The target is a DUF4388 domain-containing protein from Rhodobacterales.

Target sequence: MPVDLFDDQTAGLESPPTRIFEITPDDGTDLPFVTRALNAATSGEVRITTLGGDTATLYVAAGAVIPIRASRVWATGTVASGLRGLL

Starting antibody Fv, numbered sequentially along each chain: VH: QVQLQQSGPRLVRPSQTLSLTCAISGDSVSNKYAWWSWIRQSPSRGLEWLGRTRLGSEVKNYYAVSVKSRITVNPDTSRNQFTLQLNSVTPEDTALYYCARSGDDSGGGTGFGYWGQGTLVTVSS VL: QSALTQPASVSGSPGQSITISCTGTSSDVANLDVVSWYQQHPDKAPKVLLYDVSKRPSGVSSRFSGSKSGNTASLTISGLQAEDQADYHCSSPAKGSTYVFGGGTKLTVL

The two are predicted to dock like this:
Amino acid sequence: MPVDLFDDQTAGLESPPTRIFEITPDDGTDLPFVTRALNAATSGEVRITTLGGDTATLYVAAGAVIPIRASRVWATGTVASGLRGLL
Amino acid sequence: QVQLQQSGPRLVRPSQTLSLTCAISGDSVSNKYAWWSWIRQSPSRGLEWLGRTRLGSEVKNYYAVSVKSRITVNPDTSRNQFTLQLNSVTPEDTALYYCARSGDDSGGGTGFGYWGQGTLVTVSS
Amino acid sequence: QSALTQPASVSGSPGQSITISCTGTSSDVANLDVVSWYQQHPDKAPKVLLYDVSKRPSGVSSRFSGSKSGNTASLTISGLQAEDQADYHCSSPAKGSTYVFGGGTKLTVL
């Protein structure tokens, strides 16, 4: 286990993510975790619901990290693939 | 204007495969903003969504749990159509079958805005 | 356990407003976040009236409106007309990116 020189600090919303999960877009189920950011393997639209309750489509460039608190990623309206949630 | 035209046999014997085709005009089966569904209707179960496909960089499919082991929905770009195959049918699969499209121009609409004319399929020996 | 529950029938007189409900369970539909409504006349395919709760496609009369409160969506038809006599269905996305339909409501215009 590498040494973590920052293990005595409390993480905030702007801290580098320490966890990642694969996202399977699903029209009927929320994500298992509210994200701090999204990442995609391919470019395209990603339709999300945010923690604040907004549902809208945003564009994610391949490999980009988009800071956003998403609670759901919809299959309908999501064209980008290889989606990841960062925590 | 999007139009969906269904074709396929109306009588299928038990244990055989039900195969239906939905031809698309006014849109492309490869439209990345559209989902192409099969829905059936019977007096006992009402409307029942069976499955859907979207053809993007790769095919993506979702199927109803009740038929997931028996169903395949395939897009066909060369004929601009999509098909339903339902294996191992029983009389309980007797229904009026519809194809349908969902997704608005931005891809976000979840409603079925376009429907085929319906095909009554009877499963009987 | 039905995923979406609709009343079997409703009735109204011409000129009145009526409301058809569609109630989901939290186990199959995620708090009924989006609902679509369809009108179906005898021997016809369903026709979308509303999608995503309250959005009305071009060509659908403004007499049709939709709303949601909690796990219940509502279709309201104002200024009821004889041609509104039909079956009405609701639908919702469900777990695993599937879809479910309500059992349907027969509207009788007296």

All structures here are predictions, and every change in binding is a computational model's assessment of them rather than a measurement.

What does VL P93→L + VL G96→H do in CDR-L3?

Result: The variant is far inferior to the starting design by the score. VL P93 originally rests against target D27, and the backbone of VL G96 hydrogen-bonds to target D26. The variant cannot be placed reliably on the target, so its contacts are unknown, and neither substitution can be singled out.

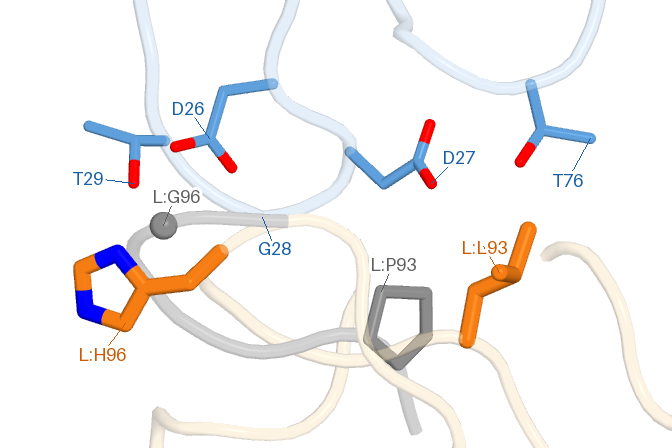
VL P93→L + VL G96→H near target D26, D27, G28, T29 and T76, with old side chains gray, new ones orange and target residues blue. In every panel, a dashed line is a polar contact in that particular model; only those that persist from model to model count as bonds in the text.

How does VH W35→F fare in CDR-H1?

Result: It is superior by the score and becomes the parent sequence for the next trial. Both rings lie against target A75, and the smaller may fit there more easily. The contacts do not explain the gain, since VH R52 loses its salt bridge to target D27 and hydrogen bond to target T76, and VH Y62 loses its bond to the backbone of target P25.

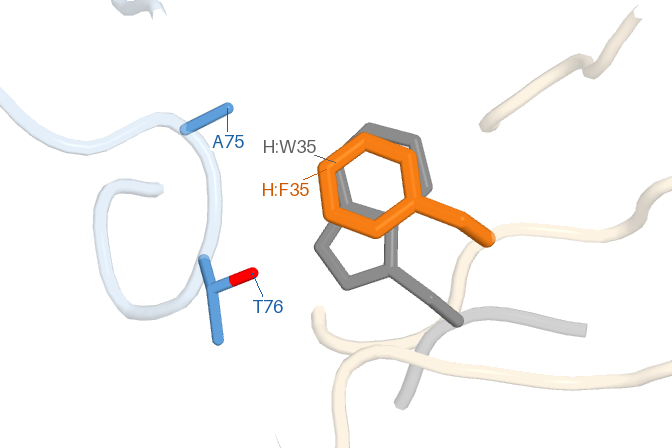
VH W35→F beside target A75 and T76.

What happens with VL P93→W?

Result: By the score it is far inferior, and the parent sequence stays. Tryptophan meets target D27 as proline does, and VL D33 is no longer near the like charge of target D30, so the contacts show no obvious penalty. Proline restricts the backbone and may hold CDR-L3 in a useful shape.

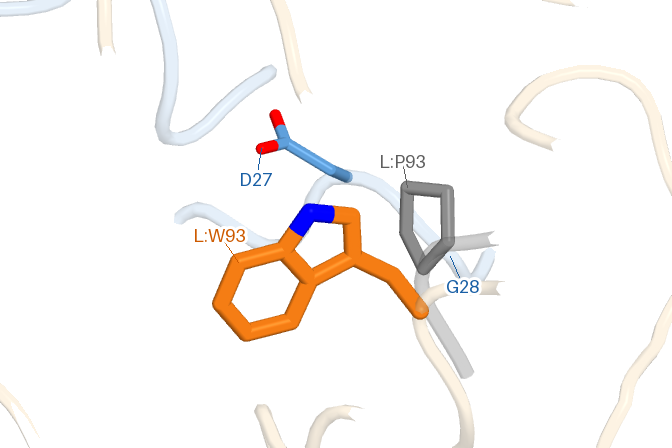
VL P93→W beside target D27 and G28.

What follows from VH G103→H in CDR-H3?

Result: This variant is far inferior by the score and is dropped. The glycine only grazes target T76, and with histidine no dependable binding arrangement emerges. The loop may need glycine's flexibility or lack room for a side chain.

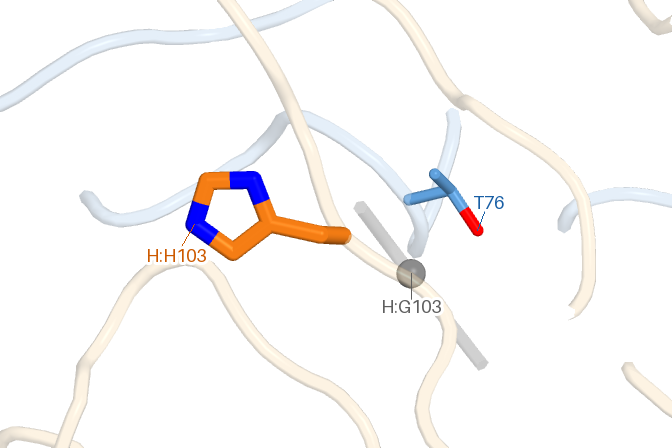
VH G103→H near target T76.

How does VL D28→N + VL G96→E compare?

Result: The pair is level with the parent sequence by the score and is not kept. In CDR-L1, VL position 28 loses a faint contact with target G28. VL position 96 trades its backbone hydrogen bond to target D26 for glancing contacts with target D26 and T29, which suggests that this bond is dispensable.

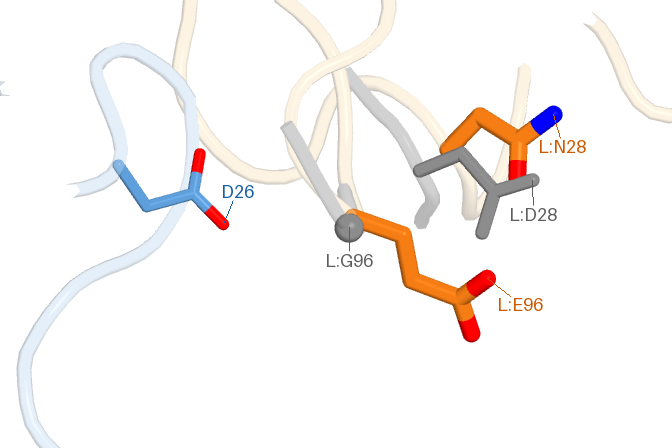
VL D28→N + VL G96→E, shown with target D26.

What is the effect of VH F35→W + VH E58→L?

Result: The combination is far inferior by the score and is discarded. Tryptophan still lies against target A75 and adds a hydrogen bond to its backbone, while contacts from VH R52 to target D27 and VH Y62 to target P25 return. In CDR-H2, leucine loses the light contact of VH E58 with target S81 and G82. Undoing the earlier gain probably explains part of the drop, and leucine may add to it.

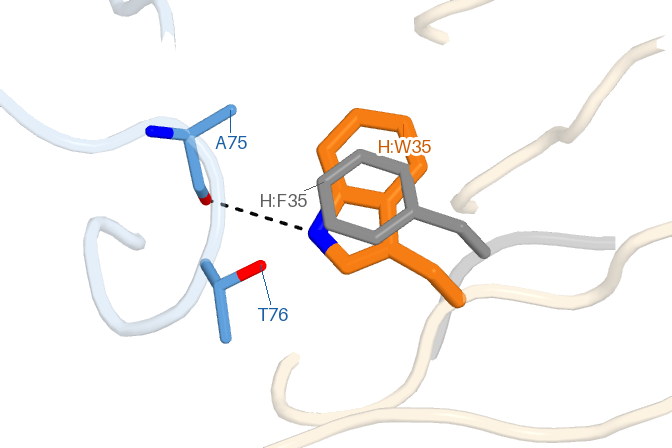
VH F35→W beside target A75 and T76.

What does lengthening an acidic CDR-L1 side chain with VL D33→E do?

Result: The score is essentially unchanged, so aspartate stays. VL D33 forms a salt bridge with target R72 but also sits near the negative target D30. Glutamate simply leans on target R72, and VL K55 now approaches the similarly positive target R47. These favorable and unfavorable charge changes may roughly cancel.

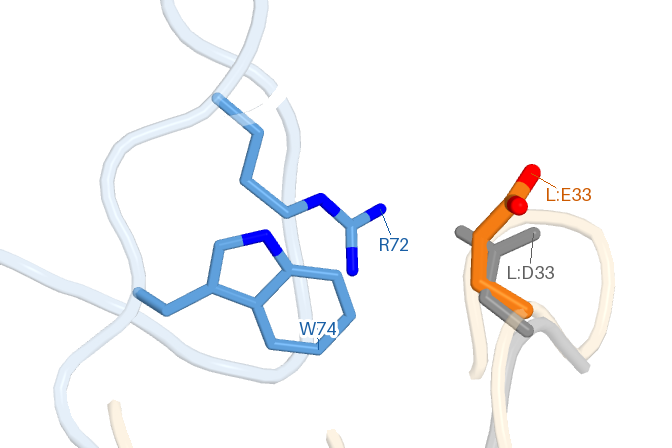
VL D33→E beside target R72 and W74.

How does VH R54→Q fare in CDR-H2?

Result: Glutamine is inferior by the score, and arginine is retained. VH R54 donates a hydrogen bond to the backbone of target T78, whereas glutamine makes no lasting contact, probably because it is too short. New packing between VH F35 and target T76 does not make up the difference.

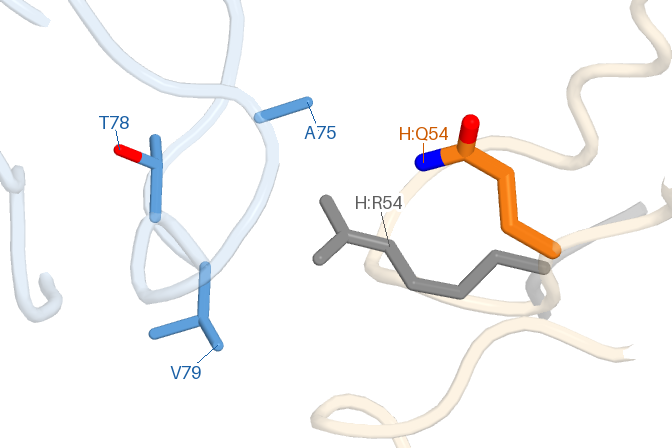
VH R54→Q near target A75, T78 and V79.

What comes of VL S97→R in CDR-L3?

Result: It is on a par with the parent sequence by the score and is not adopted. Serine hydrogen-bonds through its backbone to target D26. Arginine bonds to the backbone of target T24 and P25, lies against T24 and D26, and forms a salt bridge with D26. The cost of ordering and desolvating a long, charged side chain may offset these additions.

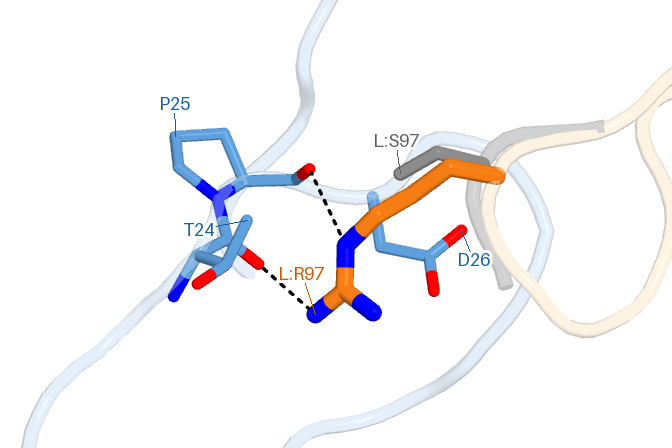
VL S97→R beside target T24, P25 and D26.

What happens with VH F35→N + VH E58→D?

Result: By the score the pair is far inferior, and neither substitution is kept. Asparagine replaces the ring's packing against target A75 with a hydrogen bond to target T76. Aspartate goes beyond glutamate's light contact, resting against target S81 and bonding to the backbone of target G82. Lost aromatic packing is a plausible cause, although this trial does not isolate it.

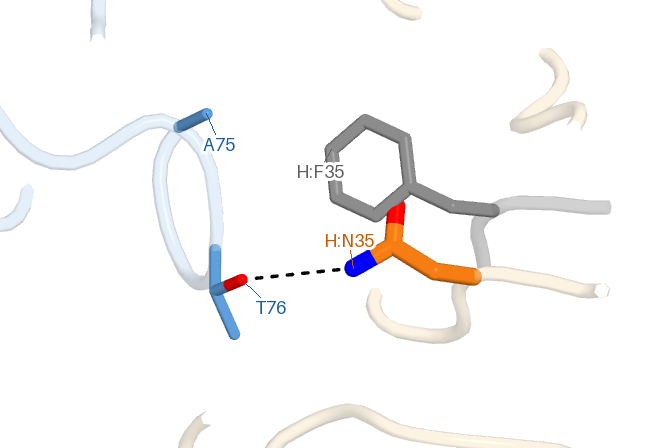
VH F35→N beside target A75 and T76.

How does VH K60→Q + VL D33→E compare?

Result: It is about equal by the score, leaving the parent sequence in place. Neither residue at VH position 60 engages the target consistently. VL E33 gives up the salt bridge and only brushes target R72 and W74, again suggesting that this bridge, so near target D30, brings little net benefit.

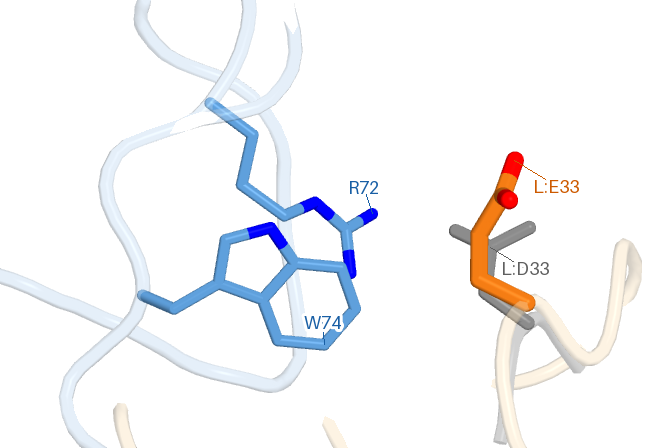
VL D33→E near target R72 and W74.

What does VH S57→Q + VL P93→S do?

Result: The variant is far inferior by the score and is set aside. In the parent sequence, VH S57 hydrogen-bonds to target S81 and VL P93 sits against target D27. The new complex is too uncertain to assign contacts. The drop fits the other replacements of this proline, but the longer side chain at VH position 57 could also contribute.

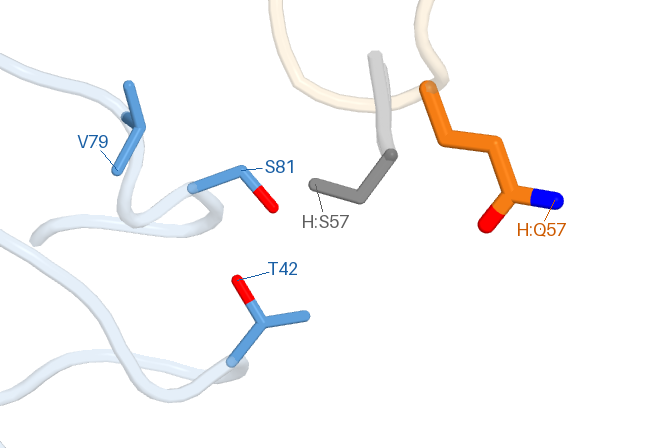
VH S57→Q near target T42, V79 and S81, with the variant overlaid on the earlier design's pose.

What is the effect of VH F35→W + VH G103→L?

Result: Together they are far inferior by the score, so the parent sequence stands. VH F35 and G103 adjoin target A75 and T76, respectively, and the variant has no trustworthy placement. Extra bulk at both positions may crowd this target loop, though their shares cannot be separated.

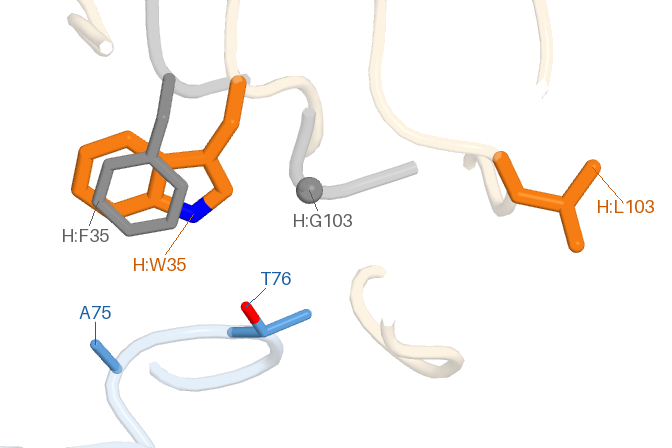
VH F35→W + VH G103→L near target A75 and T76.

How does VH G103→N fare?

Result: Asparagine is inferior by the score and is not carried forward. The slight contact with target T76 disappears, although the backbone of VH G108 gains a hydrogen bond to target R47. The loss is milder than with histidine, consistent with a position that favors as little side chain as possible.

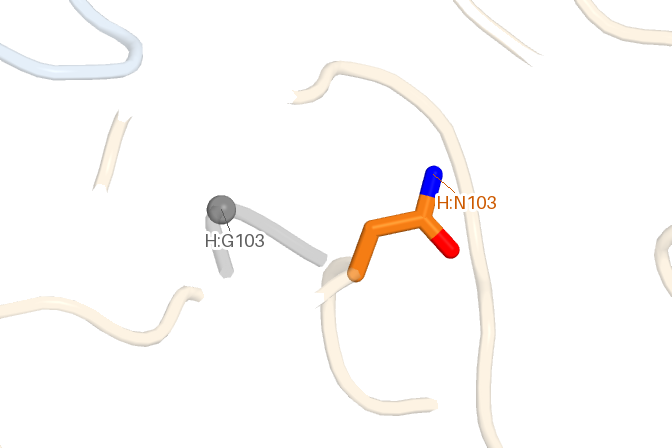
VH G103→N, with the old binder overlaid on the new pose and no target residue near enough to draw.

What comes of VH K32→R + VL S97→N?

Result: The pair is superior by the score, and both substitutions join the parent sequence. In CDR-H1, arginine rests on target V79 just as lysine does. Asparagine keeps the backbone hydrogen bond to target D26, packs against that residue and adds a bond to the backbone of target P25. A compact amide may suit this exposed backbone, but neither substitution is tested alone.

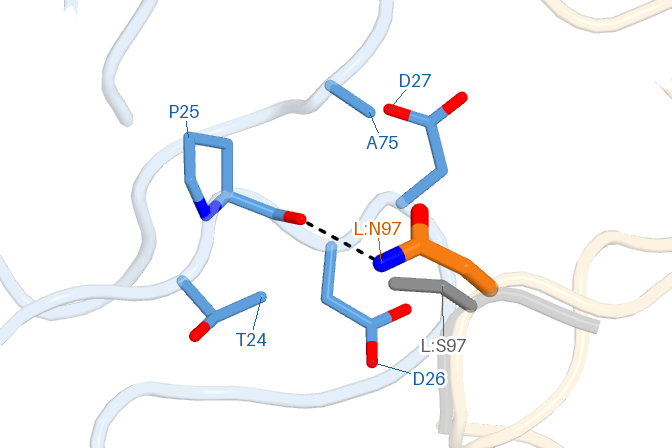
VL S97→N with target T24, P25, D26, D27 and A75.

What does VH F35→W do on its own in this parent sequence?

Result: Tryptophan is inferior by the score, so phenylalanine remains. Either ring contacts target A75. With tryptophan, VH Y33 gains packing against target E45, and salt bridges form from VH R52 to target D27 and from VL D52 to target R47. However, VH S57 loses its hydrogen bond to target S81, and VH T110 no longer lies against target D27. The larger ring appears to shift the wider interface into a less favorable fit.

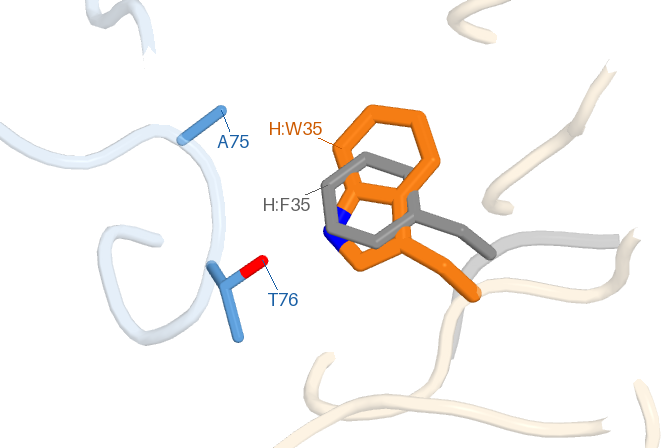
VH F35→W beside target A75 and T76.

Which design is best overall?

The design carrying VH K32→R + VH W35→F + VL S97→N is far superior to the start by the score, and its interface is predicted with moderate confidence.

Its sequence: VH: QVQLQQSGPRLVRPSQTLSLTCAISGDSVSNRYAFWSWIRQSPSRGLEWLGRTRLGSEVKNYYAVSVKSRITVNPDTSRNQFTLQLNSVTPEDTALYYCARSGDDSGGGTGFGYWGQGTLVTVSS VL: QSALTQPASVSGSPGQSITISCTGTSSDVANLDVVSWYQQHPDKAPKVLLYDVSKRPSGVSSRFSGSKSGNTASLTISGLQAEDQADYHCSSPAKGNTYVFGGGTKLTVL

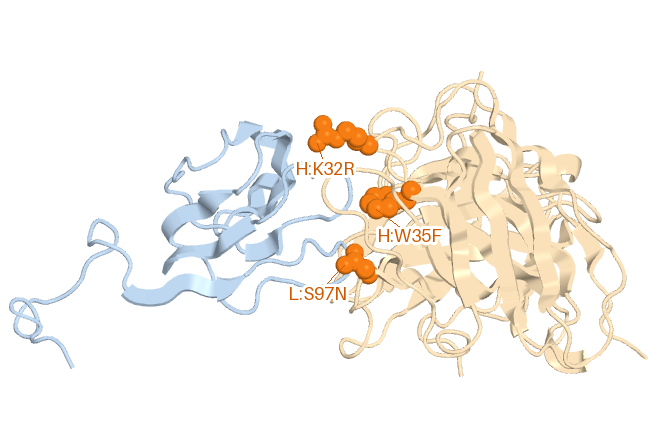
The whole final complex, with the target pale blue, the binder pale orange and side chains that differ from the start as orange spheres.

What does this target want from a binder?

The predictions favor close contact with two target loops. Along target W74 to S81, they prefer phenylalanine to tryptophan at VH position 35, against A75, and the long VH R54 to reach the backbone of T78. Target V79 is covered by VH R32 and VH Y33, which also bonds to target E45. VH S57 and E58 meet target S81, while VH T110 and VL V34 pack against target W74.

Along target P25 to D27, the predictions favor proline at VL position 93 and, at least alongside VH R32, asparagine at VL position 97. They argue against replacing VH G103, VH R54 or VL P93, and against counting on extra salt bridges, which repeatedly appear without improving predicted binding.